# Reshaping a minibinder against desulfoferrodoxin

The target was desulfoferrodoxin: MAEKLGIYKCGKCGNIVQVLHGEKPPVMCCGQAMDRLVENTVDAALEKHVPVIEKLDGGYLVKVGSVAHPMGNDHWIEWIELASEDNTFVQRQMLTPSSAPEAEFKTDAAKVVARAYCNLHGLWKS

The starting design was a three-helix minibinder of 80 residues: VSADDEEYAKAYGNLEGKSPRAQRLIRQLARAERQEVRTNRRIRANAGNPRLLRRLHRRARRLARRDGRLFRALLRELGR

This is the structural model for those sequences.
Amino acid sequence: MAEKLGIYKCGKCGNIVQVLHGEKPPVMCCGQAMDRLVENTVDAALEKHVPVIEKLDGGYLVKVGSVAHPMGNDHWIEWIELASEDNTFVQRQMLTPSSAPEAEFKTDAAKVVARAYCNLHGLWKS
Amino acid sequence: VSADDEEYAKAYGNLEGKSPRAQRLIRQLARAERQEVRTNRRIRANAGNPRLLRRLHRRARRLARRDGRLFRALLRELGR
């Protein structure tokens, strides 16, 4: 089953997709169902992975995490996402190894959840 | 396509002024993470071999757990 806004990764090739519209059939890649990424399930250090949301005038600053995640060529935060809890706002900042592990988002949404993806240690949420 | 130990270690901050134990832990983290990179590369290169993929995914999970243990040890050494 493909869940709306779910993030899926192929266990064979590593393709990652987000579902915008879901139906009953699974998301397929490389001849098999893709794995739905479940946040905060990789047994790795929480302190560098769980995003921290800081309120700003007119938006939010998201840092990954309470201790800054390393941003090296082979190990970095690939993106940071901010979503309102009612799903009316979703914004994503793509990052590179030259970036700081943070992103600023402009929104008037009052209740938000941040997600971040580490290329080695998976998906994480605030 | 792995980075050397020194480049990885710099991503955890300046080593100068840290205790010998903290420096060793940072280098162990860098080494473990390079193994994770290699494991992920092997997963992508072996899409047609289900037995090998299962072993590689198990290895990736084990390496992630080691990374977590090493990082928590580093935080304790740094007084965090």

The site consisted mostly of target loops, with nonpolar surface at Ala45, Val67, Pro70 and Leu120 and charges at Asp43, Glu47, Lys48 and Asp74. At the outset, the binder's Glu33 and Asp67 formed salt bridges with target Lys48, while its Tyr12 hydrogen-bonded to that lysine and its Phe71 rested against it.

All structures and outcomes here were computed, and none was measured. Each round made replacements in the best design so far, called the baseline.

## Round 1: E36S + L75F

E36S + L75F came out behind in the prediction. The binder's Glu36, on helix 2, had lain against target Leu120 and hydrogen-bonded to His121, while its Leu75, on helix 3, met target Glu47. The variant could not be placed reliably, and either replacement may have been responsible.

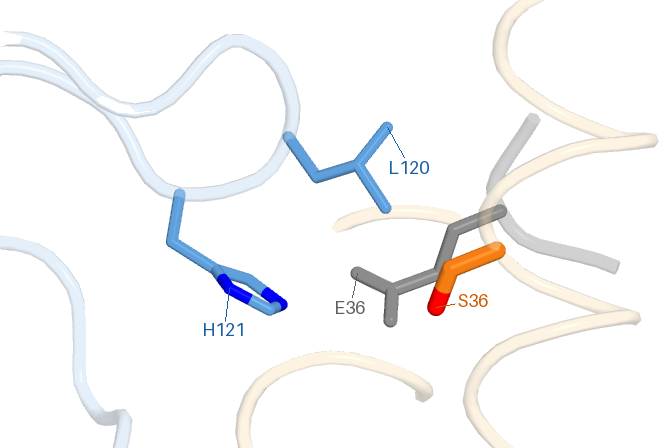
E36S beside target Leu120 and His121, with the old side chain gray, the new one orange and target residues blue. Only one of the repeated predictions is pictured each time, with dashes for its possible hydrogen bonds; the discussion ignores those that don't recur across predictions.

## Round 2: A3R + D67Y

A3R + D67Y was predicted to bind more weakly. Binder position 3 made no lasting contact in either form. On helix 3, Tyr67 leaned on target Ala45 and His121 but offered Lys48 a hydrogen bond in place of aspartate's salt bridge. Binder Glu33 also lost its bridge to that lysine. Near target Asp43, the binder gained an Arg72 salt bridge and lost an Arg65 backbone hydrogen bond. Poorer charge pairing around the lysine plausibly outweighed the gains.

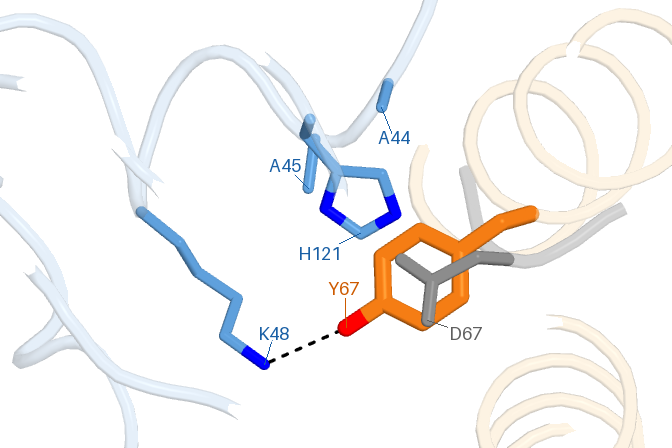
D67Y with target Ala44, Ala45, Lys48 and His121.

## Round 3: R80M

R80M left predicted binding essentially unchanged and was not kept. The binder's last residue only grazed target Val67 as either arginine or methionine, so its chemistry probably mattered little.

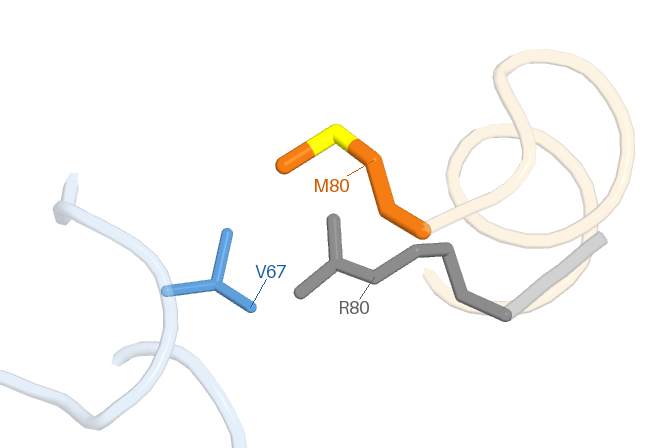
R80M near target Val67.

## Round 4: I43H + F71R

With I43H + F71R, predicted affinity was much lower. Binder Ile43 had only skimmed target Gly11 and Lys12, whereas Phe71 had sat against the target's Ala45 and Lys48. No dependable complex emerged, but putting a positive charge beside that lysine is a likely liability.

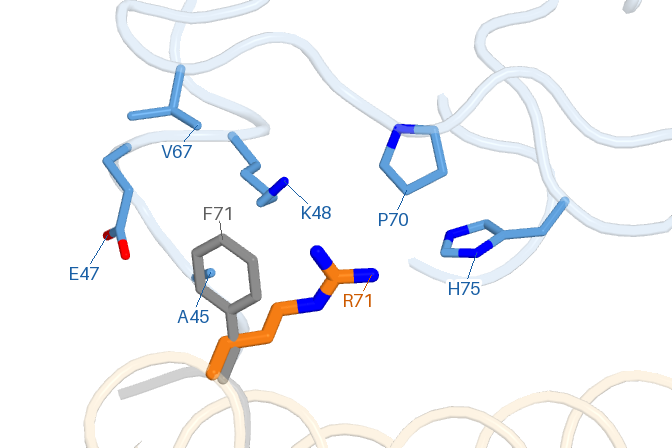
F71R among target residues including Ala45, Glu47, Lys48 and Val67.

## Round 5: E36D + A64L

E36D + A64L fell far behind in the prediction, leaving the binding geometry uncertain. Shortening binder Glu36 may have broken its hydrogen bond to target His121. Binder Ala64 had lain close to the target's Val42–Ala44 stretch, where leucine might not fit. The two effects could not be separated.

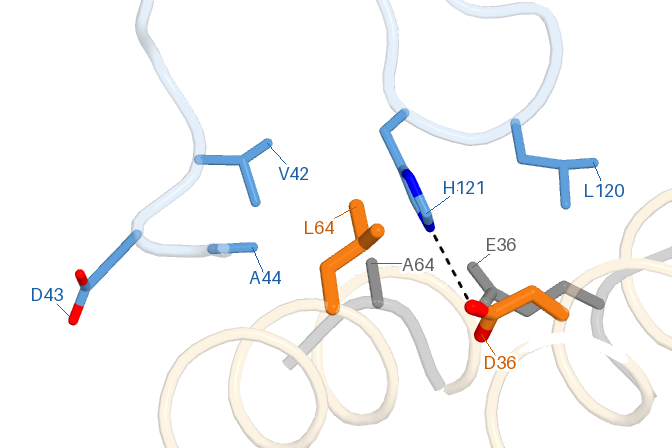
A64L and E36D with target Val42, Asp43, Ala44, Leu120 and His121.

## Round 6: Y12L + F71K

Y12L + F71K sharply reduced predicted binding, and no trustworthy placement was found. Both binder positions had contacted target Lys48. Leucine cannot supply Tyr12's hydrogen bond, and a lysine at 71 could repel the target's own, so both replacements may have contributed.

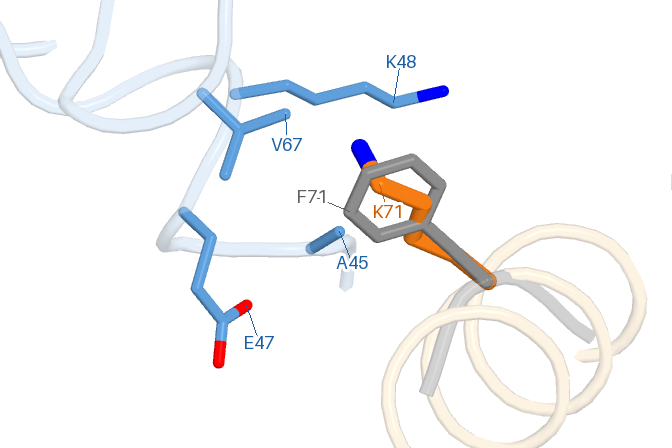
F71K, overlaid on the earlier design's pose, with target Ala45, Glu47, Lys48 and Val67.

## Round 7: E36F

E36F alone was expected to hurt binding. A phenyl ring cannot reproduce the hydrogen bond from binder Glu36 to target His121, and it needs more room. Either could have mattered on this baseline, though the variant's position was too uncertain to tell.

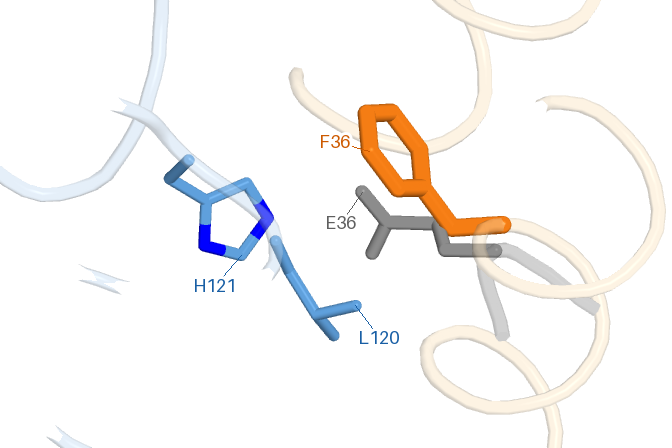
E36F next to target Leu120 and His121.

## Round 8: D67K + L75V

D67K + L75V was predicted to bind far more weakly, with no convincing arrangement on the target. Reversing the charge of binder Asp67 removed a salt-bridge partner for target Lys48, a likely cause. The shorter Val75 may also have lost its reach to target Glu47.

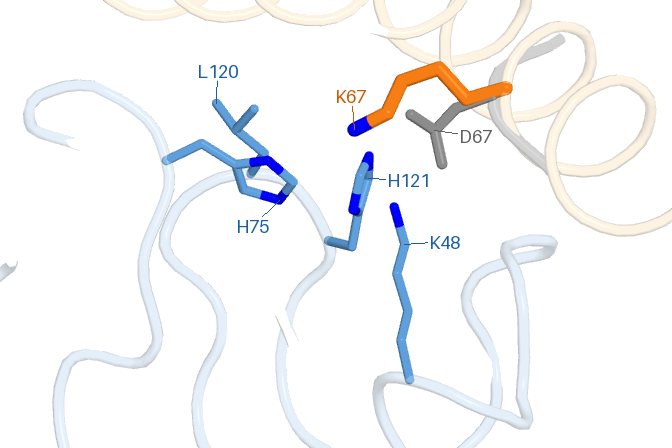
D67K, superimposed on the earlier design's pose, with target Lys48, His75, Leu120 and His121.

## Round 9: N40H

N40H came out ahead in the prediction and became the baseline. On binder helix 2, Asn40 had merely brushed target Asn119 and Leu120, whereas histidine settled against Leu120. Its broader, flat ring probably covered the leucine's nonpolar surface better than the small amide had.

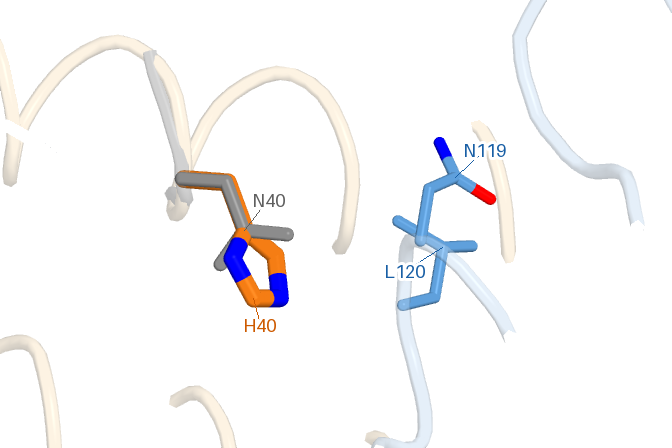
N40H beside target Asn119 and Leu120.

## Round 10: I43D + F71Y

For I43D + F71Y, predicted affinity dropped steeply, and the new contacts could not be established. Binder Phe71 had been nestled against target Ala45, Lys48 and Val67, where an added hydroxyl might lack a partner. Aspartate at 43 could equally have destabilized the binder's second helix.

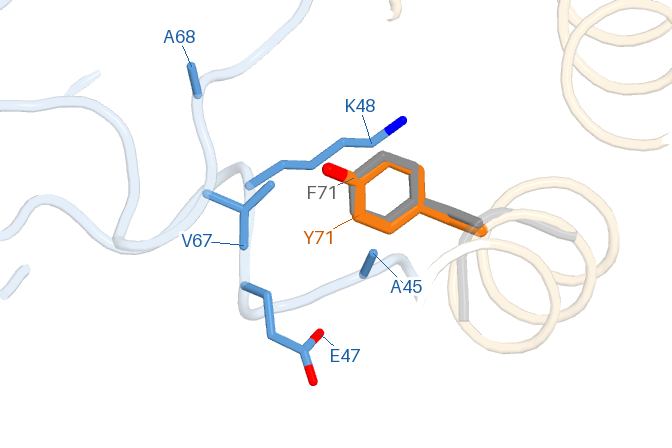
F71Y with target Ala45, Glu47, Lys48, Val67 and Ala68.

## Round 11: F71W

F71W lowered predicted affinity. Tryptophan retained the contacts with target Ala45, Lys48 and Val67, and binder Ala11 even gained one with target Pro70. The contacts do not explain the decline, although the larger rigid ring may have fitted less comfortably.

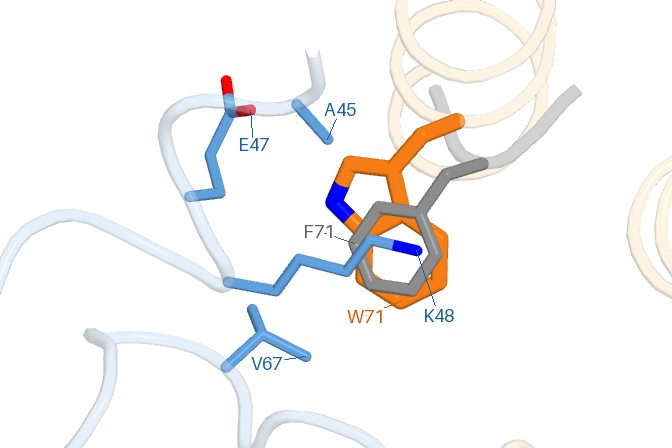
F71W with target Ala45, Glu47, Lys48 and Val67.

## Round 12: A11M + D67E

A11M + D67E finished behind the baseline in the prediction. Binder Met11 reached target Pro70, and Glu67 kept the salt bridge to target Lys48 while hydrogen-bonding to His121. However, the binder's Glu36 and Val37 lost their packing against target Leu120, as did its Leu75 against target Val67. The longer side chains may have nudged the helices out of place.

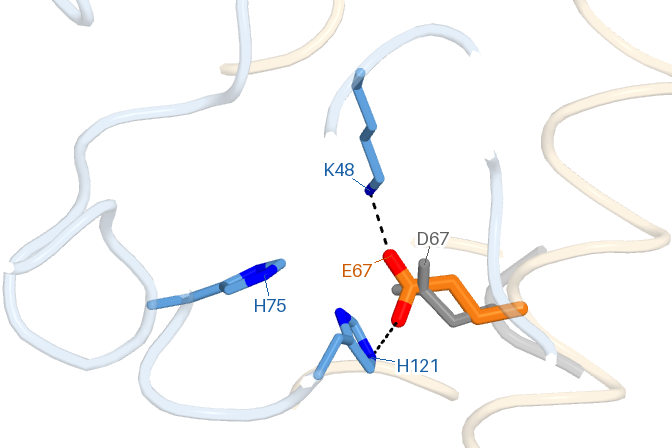
D67E with target Lys48, His75 and His121.

## Round 13: G68A + F71M

G68A + F71M improved predicted binding, and both helix 3 replacements were carried forward. Ala68 set a methyl group against target Ala45, which glycine had hardly reached. Met71 kept phenylalanine's partners and added target Glu47. Alanine's preference for helices and methionine's flexibility could each have helped, despite lost packing from binder Glu36 and Val37 to target Leu120 and from binder Ala47 to target Lys12.

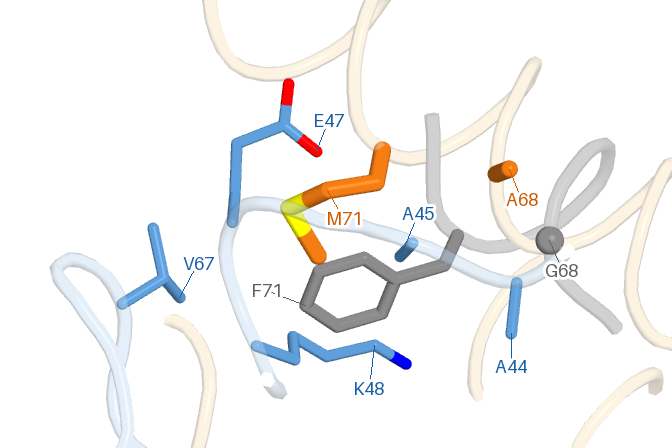
F71M and G68A with target Ala44, Ala45, Glu47, Lys48 and Val67.

## Round 14: E7Y + E36T

E7Y + E36T was predicted to bind more tightly and joined the baseline. On helix 1, Glu7 had lacked a stable partner, but tyrosine lay against target Pro70, a common pairing of aromatic ring and proline. Thr36 gave up the hydrogen bond to target His121, while binder Arg44 gained a salt bridge to target Asp74. That hydrogen bond was evidently dispensable here, though threonine itself may not have helped.

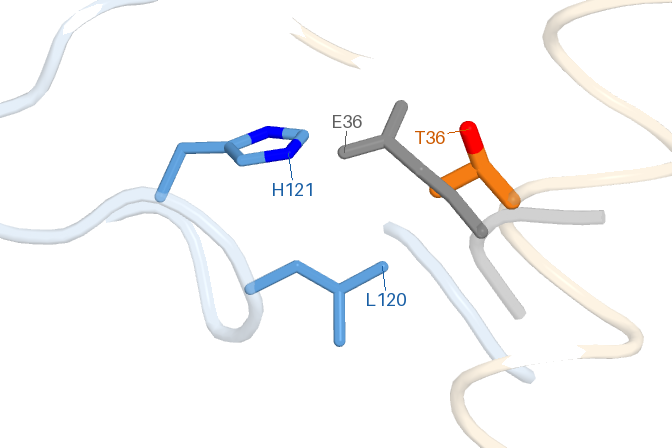
E36T near target Leu120 and His121.

## Round 15: K10E + L29I

K10E + L29I came out about level in the prediction, so the baseline stood. Binder position 10 had no consistent target contact with either charge, and Ile29 gained only a glancing touch on target Lys48.

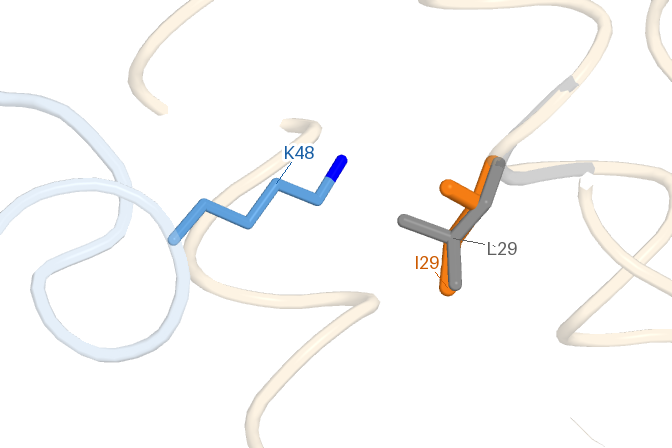
L29I near target Lys48.

## Round 16: Y7E + H40N

Y7E + H40N, which restored two starting residues, greatly reduced predicted binding and yielded no reliable complex. It removed the rings that had covered target Pro70 and Leu120, supporting their joint importance without showing the share of each.

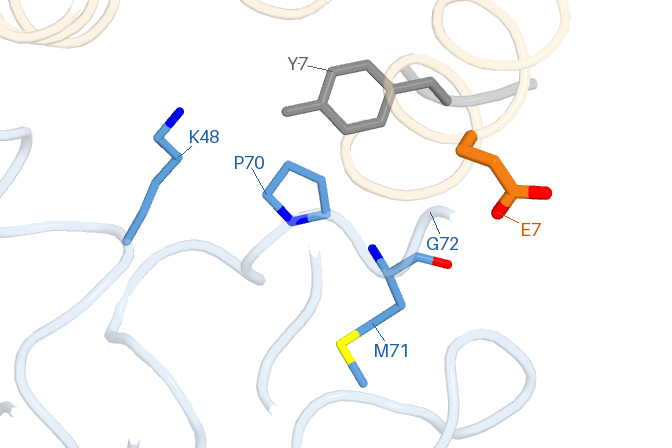
Y7E with target Lys48, Pro70, Met71 and Gly72.

## Round 17: L29I

L29I by itself made no appreciable difference to predicted affinity and was dropped. Leucine had made no steady target contact from this helix 2 position, and isoleucine's faint one with target Lys48 apparently added little.

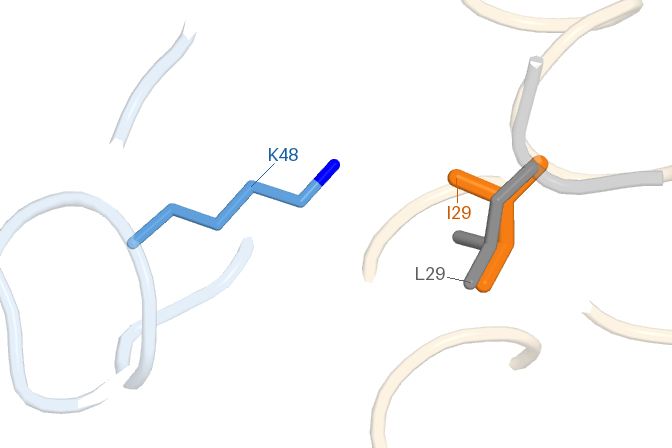
L29I alongside target Lys48.

## What this target wants from a binder

The best design came from round 14 and carried E7Y + E36T + N40H + G68A + F71M: VSADDEYYAKAYGNLEGKSPRAQRLIRQLARAERQTVRTHRRIRANAGNPRLLRRLHRRARRLARRDARLMRALLRELGR

It came out far ahead of the start in the prediction, with a confidently modelled interface.

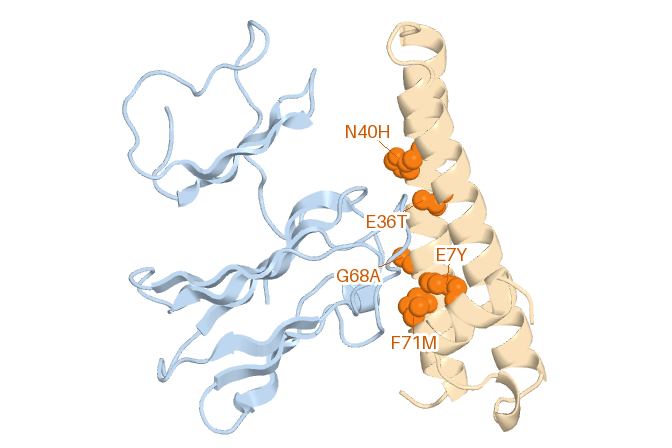
The final complex, with the target pale blue, the binder pale orange and side chains that differ from the start as orange spheres.

The predictions favor surrounding target Lys48 with a short acid at binder position 67, a hydrogen-bonding tyrosine at 12 and a flexible, nonpolar methionine at 71. Nearby, small alanines at binder positions 64 and 68 suited the target's Ala44–Ala45 loop, and binder Leu75 covered target Glu47 and Val67.

They also favor rings against nonpolar loop residues: binder Tyr7 on target Pro70, and binder His40 on target Leu120. Helix 2 supplied polar contacts as well, with Glu33 hydrogen-bonding to target His75, and Arg41 and Arg44 pairing with target Asp74.

The predictions argue against tryptophan at binder position 71 and phenylalanine at 36. On the less direct evidence of paired replacements, they also disfavor positive charge at 67 or 71 and longer side chains at 67. The replacements tried at the binder's peripheral positions 10, 29 and 80 offered no predicted gain.